# Substitutions in a nanobody against a LecA/PA-IL family lectin

The target was a LecA/PA-IL family lectin from the Brucella/Ochrobactrum group.

Target sequence: MDEQNSWTGLVPANKERGQTTGLQLRKGDFISVVASGYIRYGTKSRQISDPLSTIPSEIGDDPYYPIATARLTALIGNDGIRYPIGTGVLNWSVPTDGELRFLFRDSPGDYGDNHGAFEVTVQVQRRMIVTIIG

Starting nanobody, numbered sequentially along the chain: QLQLVESGGGLVQAGGSLRLSCTASGSNAEMGWFRQGPGKEREFVALIDTVFGRTYYVDSVKGRFTISRDNAKNTLYLQMNSLKSEDTAVYYCAAVRMTADDDETYWGKGTRVTVSS

All structures and binding outcomes described here were computed, and none was measured.

## Round 1: Met98Leu/Thr99Pro

Two neighbours in the binder's CDR3 loop were replaced, Met98 by leucine and Thr99 by proline. Neither had assignable contacts, because the starting design could not be placed reliably on the target. According to the model, the pair likely diminished binding. The variant also lacked a reliable pose, leaving the loss unexplained, and the starting design remained the parent sequence.

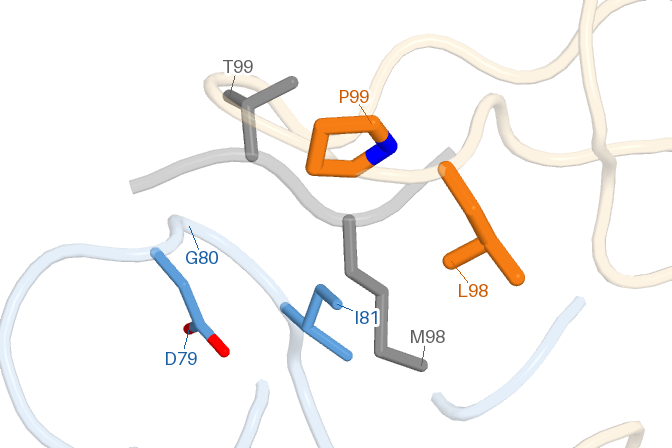
Met98Leu/Thr99Pro near target Asp79, Gly80 and Ile81, with the old binder laid onto the new pose, old side chains gray, new ones orange and target residues blue. Throughout, dashed lines are the polar contacts of just the one model drawn; the text follows the consensus of the predictions, so the two can differ.

## Round 2: Asp103Lys

This substitution reversed the charge of CDR3 residue Asp103, whose partners were likewise unknown. It could be thought of as a predicted upgrade to binding. The binder now took up a defined pose, but Lys103 made no persistent contact with the target, so its contacts did not explain the gain. The variant became the parent sequence.

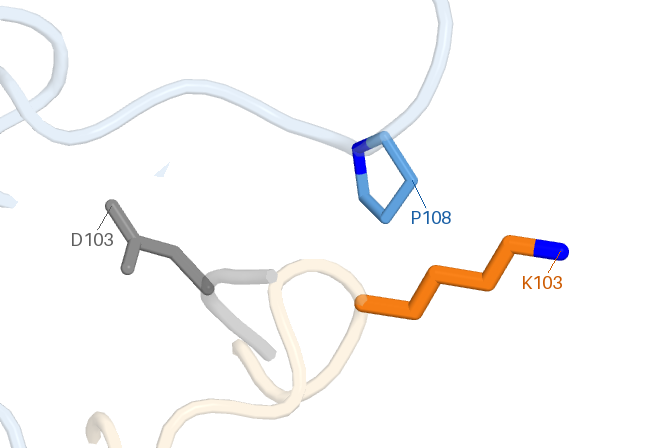
Asp103Lys near target Pro108, with the old binder laid onto the new pose.

## Round 3: Glu30Ala/Met98Val/Ala100Gln

Glu30, in CDR1, had formed a salt bridge with target Arg71 and rested against target Pro84. Binder Met98 had touched target Ile81, and the backbones of Met98 and Ala100 had hydrogen-bonded to those of target Arg82 and Gly80, respectively. The triple variant was predicted to engage the target far less strongly than the parent sequence did. No dependable pose remained. Disturbed backbone pairing may have contributed, although no single substitution could be blamed.

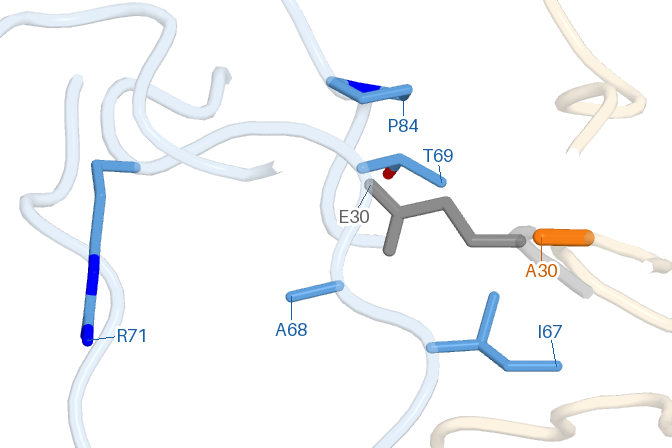
Glu30Ala with target Thr69, Arg71 and Pro84.

## Round 4: Ala29Gln

Ala29, which only grazed target Arg82 and Pro84 from CDR1, was lengthened to glutamine. The model's call was that binding stayed roughly flat. Gln29 lay against target Ile81 and Pro84, but the pose shifted, and binder Phe34 lost target Ile67 while binder Met98 reached target Arg105. Such gains and losses may have cancelled, and the parent sequence was kept.

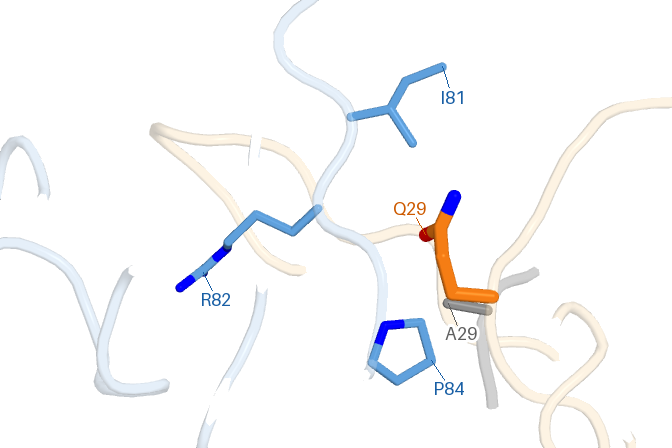
Ala29Gln with target Ile81, Arg82 and Pro84.

## Round 5: Glu30Leu/Tyr56Trp/Met98Glu

Binder Glu30 had paired with target Arg71, Tyr56 beside CDR2 had contacted target Leu52 and Thr54, and Met98 had lain along target Ile81 and Arg82. Predicted binding after all three were replaced: much reduced, tentatively. The variant could not be positioned with confidence. Putting a charge at the nonpolar position 98 was one plausible cause, though this round did not isolate it.

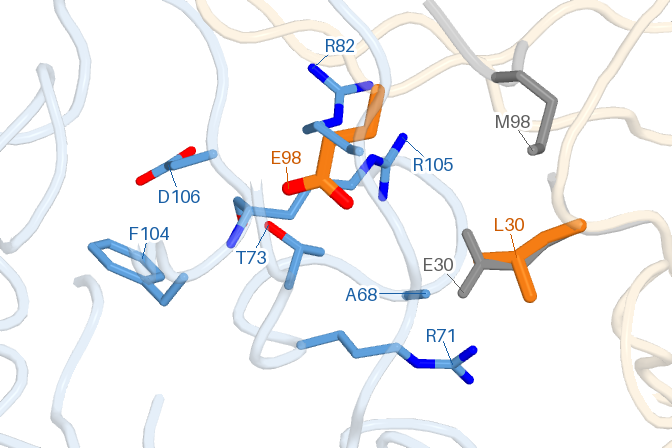
Met98Glu and Glu30Leu near target Arg71, Arg82 and Arg105, with the variant laid onto the earlier design's pose.

## Round 6: Glu30Tyr/Thr105Glu

Tyrosine replaced Glu30, the partner of target Arg71 and Pro84, and glutamate replaced CDR3 residue Thr105, which had touched target Pro66. From what the model said, the pair likely enhanced binding.

In a shifted pose, Tyr30 lay against target Thr69 and Pro84 and hydrogen-bonded to the backbone of target Ala70. Binder Glu105 hydrogen-bonded to target Tyr65, and binder Val51 gained target Tyr83 and Val89. A ring with a polar tip may have suited this loop better than a salt bridge did, but the credit belonged to the pair. Both substitutions were carried forward.

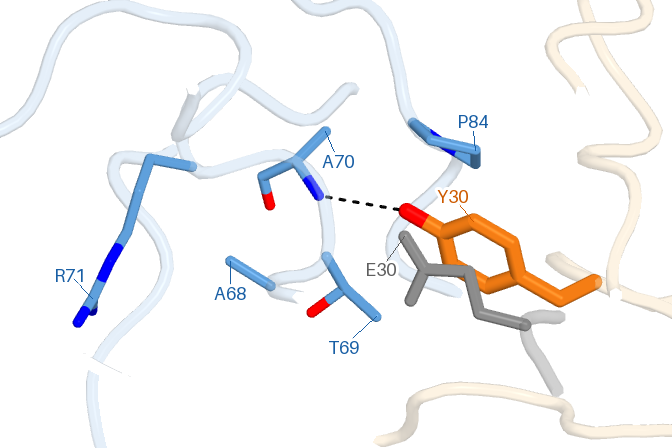
Glu30Tyr with target Thr69, Ala70, Arg71 and Pro84.

## Round 7: Tyr30Phe

This substitution removed only the hydroxyl of binder Tyr30, the residue that had bonded to the backbone of target Ala70. It amounted to a large downgrade in predicted binding. Phe30 still contacted target Thr69 and Pro84, along with Ala68, but the hydrogen bond was gone, as was one between binder Arg54 and target Gly88. Because the ring's packing survived, the hydroxyl appeared to be what anchored the arrangement. Tyr30 was retained.

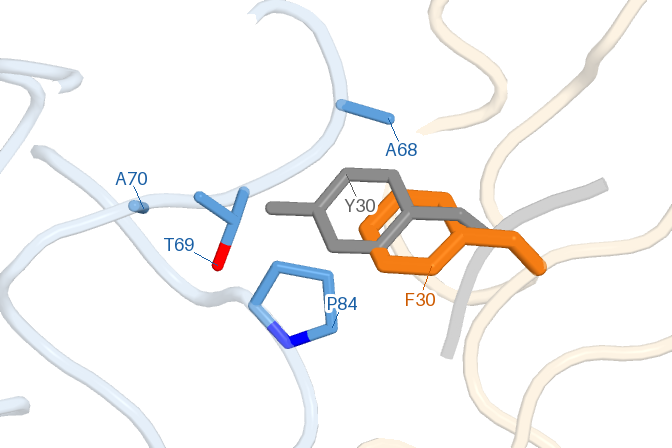
Tyr30Phe with target Ala68, Thr69, Ala70 and Pro84.

## Round 8: Arg54Val/Val96Tyr

Arg54, in CDR2, had leaned on target Leu52 and hydrogen-bonded to the target backbone at Ile85 and Gly88. Val96, in CDR3, had touched target Tyr65. As modelled, the double variant engaged the target less strongly than the parent sequence did. Val54 found no lasting partner, Tyr96 stayed against target Tyr65, and binder Tyr30 lost its hydrogen bond. Valine's short side chain cannot donate to backbone carbonyls, which probably mattered, although the bulk of Tyr96 may also have contributed.

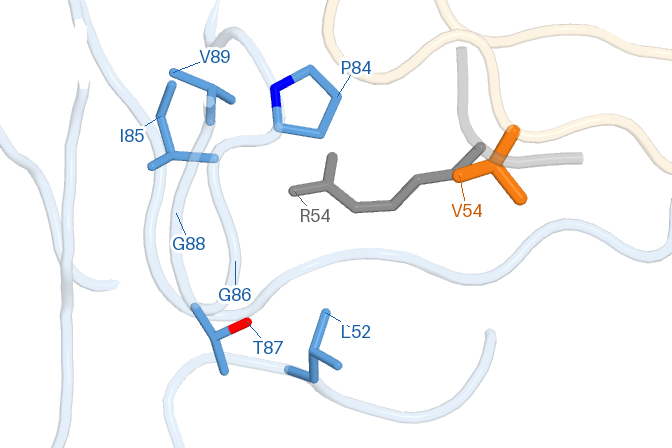
Arg54Val with target Leu52, Ile85 and Gly88.

## Round 9: Met98Glu/Asp102Ser

Binder Met98 had bonded through its backbone to target Arg82 and rested on target Arg105, while binder Asp102 had only brushed that same Arg82. The computed call for replacing both was that binding went sharply down. This was despite salt bridges from Glu98 to both arginines. The pose moved, and binder Tyr30 lost its hold on target Thr69 and Ala70. The new ion pairs apparently did not repay that disruption or the cost of stripping water from a carboxylate.

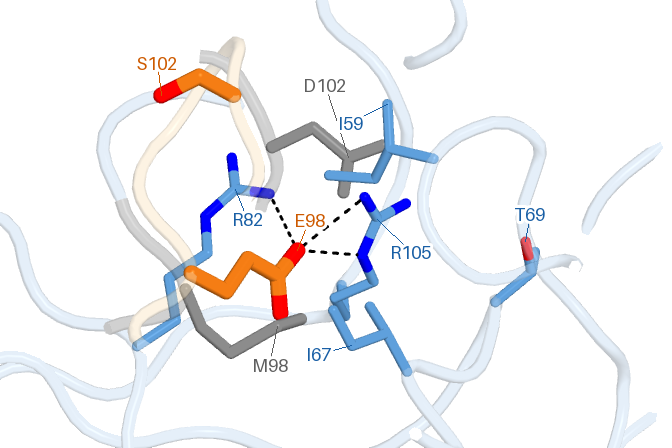
Met98Glu/Asp102Ser with target Ile59, Ile67, Arg82 and Arg105.

## Round 10: Ala29Gln/Asp102Glu/Lys103Asp

Binder Ala29 had made glancing contact with target Ile81, Arg82 and Pro84, and Asp102 with target Arg82. Lys103, here returned to aspartate, had lain against target Tyr65. Modelled binding after these substitutions: improved, tentatively.

The pose shifted, and Asp103 formed salt bridges with target Arg82 and Arg105. The backbone of Glu102 bonded to target Arg82, Gln29 met target Pro84, and binder Phe52 regained target Pro84 and Ile85. Charge complementarity was a possible reason, but lysine had beaten aspartate in round 2, so any such benefit depended on the surrounding sequence. All three substitutions entered the parent sequence.

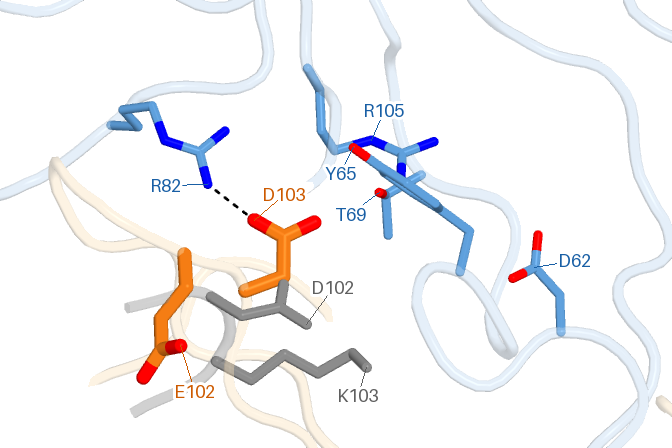
Lys103Asp and Asp102Glu with target Tyr65, Arg82 and Arg105.

## Round 11: Gln29Ser/Leu47Phe/Phe52Leu

Binder Gln29 had touched target Pro84, and framework residue Leu47 had touched target Ile67. Phe52, in CDR2, had covered target Pro84, Ile85, Val89 and Trp92. The model indicated that the three substitutions likely diminished binding greatly. Leu52 reached only target Val89, Phe47 moved to target Pro66, and Ser29 bonded to the backbone of target Arg82. Binder Ala100 also lost its pairing with target Gly80. Poorer coverage of the hydrophobic patch was probably part of the cost.

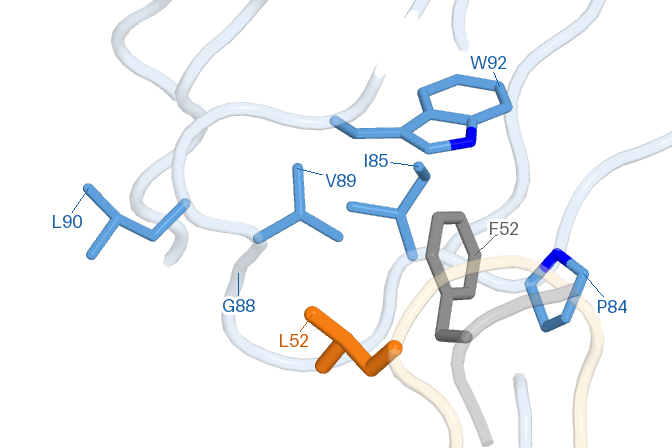
Phe52Leu with target Pro84, Ile85, Val89 and Trp92.

## Round 12: Phe52Glu

Binder Phe52 alone was replaced, putting a carboxylate where its ring had covered that patch. This was best regarded as a downgrade to expected binding. Glu52 kept target Val89 and hydrogen-bonded to the backbone of target Leu90, but lost target Pro84, Ile85 and Trp92. A polar bond seemed a poor exchange for broad nonpolar contact, and Phe52 stayed.

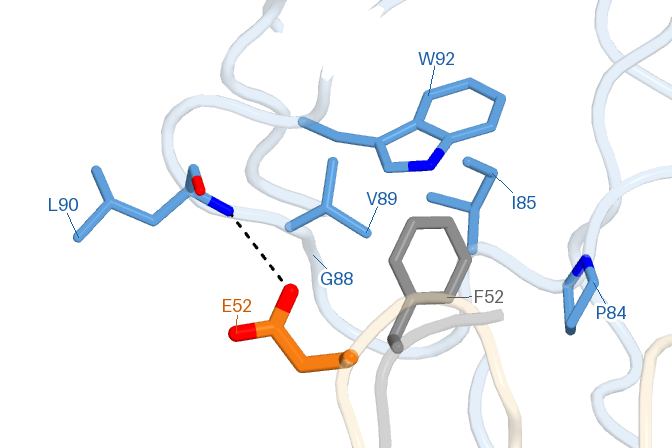
Phe52Glu with target Pro84, Val89, Leu90 and Trp92.

## Round 13: Met98Leu

Leucine replaced binder Met98, which had lain against target Arg82 and paired with its backbone. The variant was predicted to engage the target about as strongly as the parent sequence did. Leu98 preserved both interactions and added target Pro84, suggesting that a similarly sized nonpolar side chain served equally well. Methionine was kept.

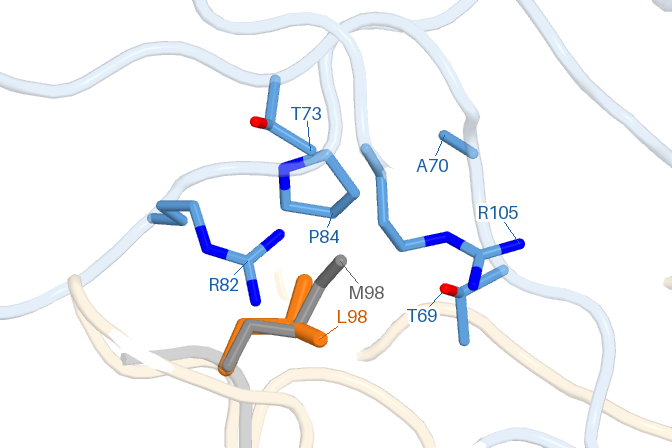
Met98Leu with target Arg82 and Pro84.

## Round 14: Met98Glu

Binder Met98, still the partner of target Arg82, was changed to glutamate with no accompanying substitution. The model called binding steeply down. Glu98 kept the backbone pairing and added a salt bridge to target Arg71 and a hydrogen bond to target Tyr65. However, binder Tyr30 lost target Thr69 and Ala70, and binder Gln29 lost target Pro84. As in round 9, accommodating the charge appeared to dislodge CDR1 from more valuable contacts.

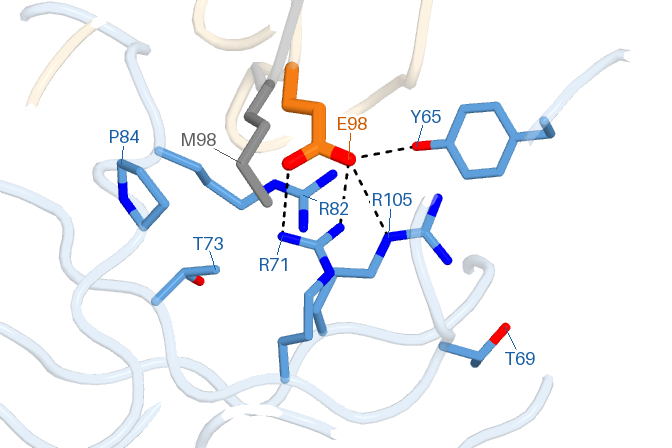
Met98Glu with target Tyr65, Arg71 and Arg82.

## Round 15: Asp103Asn

Binder Asp103, which had bridged target Arg82 and Arg105, was exchanged for its neutral amide. Computed binding after the substitution: essentially unchanged, tentatively. Asn103 hydrogen-bonded to target Thr69 and Arg82 and touched target Tyr65. Neutral polar contacts could apparently stand in for the salt bridges. The parent sequence kept aspartate.

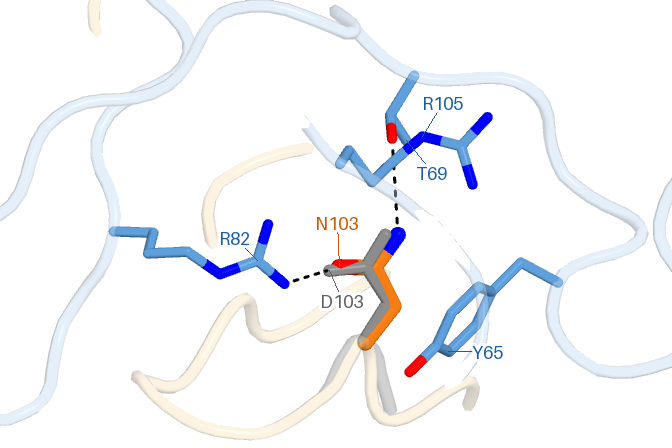
Asp103Asn with target Tyr65, Thr69, Arg82 and Arg105.

## Round 16: Met98Gln

Glutamine, polar but uncharged, replaced binder Met98 alongside target Arg82. By the model's account, this likely diminished binding. Gln98 kept the same packing and backbone bond, so the contacts did not explain the loss. With leucine tolerated and glutamate far worse, the series suggested a penalty that grew with polarity.

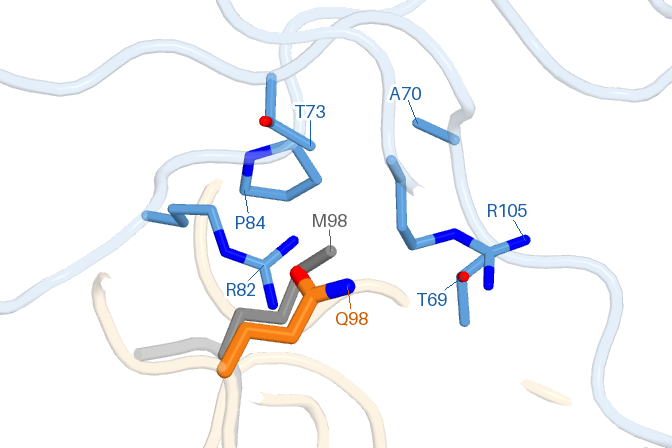
Met98Gln with target Thr69, Arg82 and Pro84.

## The resulting design

The best design was the parent sequence established in round 10, which differed from the start by Ala29Gln/Glu30Tyr/Asp102Glu/Thr105Glu. Its predicted binding was far better than that of the starting design, and its interface was modelled with moderate confidence.

Final sequence: QLQLVESGGGLVQAGGSLRLSCTASGSNQYMGWFRQGPGKEREFVALIDTVFGRTYYVDSVKGRFTISRDNAKNTLYLQMNSLKSEDTAVYYCAAVRMTADEDEEYWGKGTRVTVSS

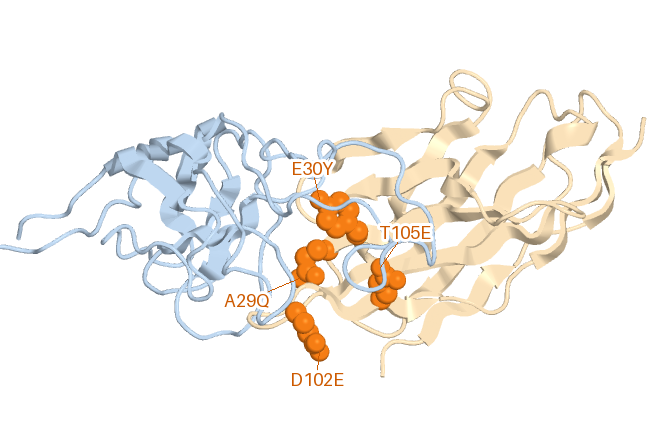
The whole final complex, with the target pale blue, the binder pale orange and side chains that differ from the start as orange spheres.

## What the predictions favoured

The clearest preferences lay at three binder positions. Position 30 favoured tyrosine, with its ring against target Thr69 and Pro84 and its hydroxyl available to the backbone of target Ala70. Position 52 favoured an aromatic ring spanning target Pro84, Ile85, Val89 and Trp92. Position 98 favoured methionine or leucine, within a stretch of CDR3 whose backbone paired with target Gly80 and Arg82.

Arginine at binder position 54 seemed useful for reaching the target backbone, although it was never changed alone. Position 103 accepted aspartate or asparagine beside target Arg82. Binder Glu102 and Glu105 arrived only with other substitutions, and Gln29 was neutral by itself, so their individual value remained uncertain. Binder Phe34, Leu47 and Val96 supplied nonpolar contact around target Ile67.

The predictions disfavoured removing the hydroxyl at position 30, trading the ring at 52 for a charge, and placing a polar or, above all, acidic side chain at 98, even where target arginines offered it a salt bridge.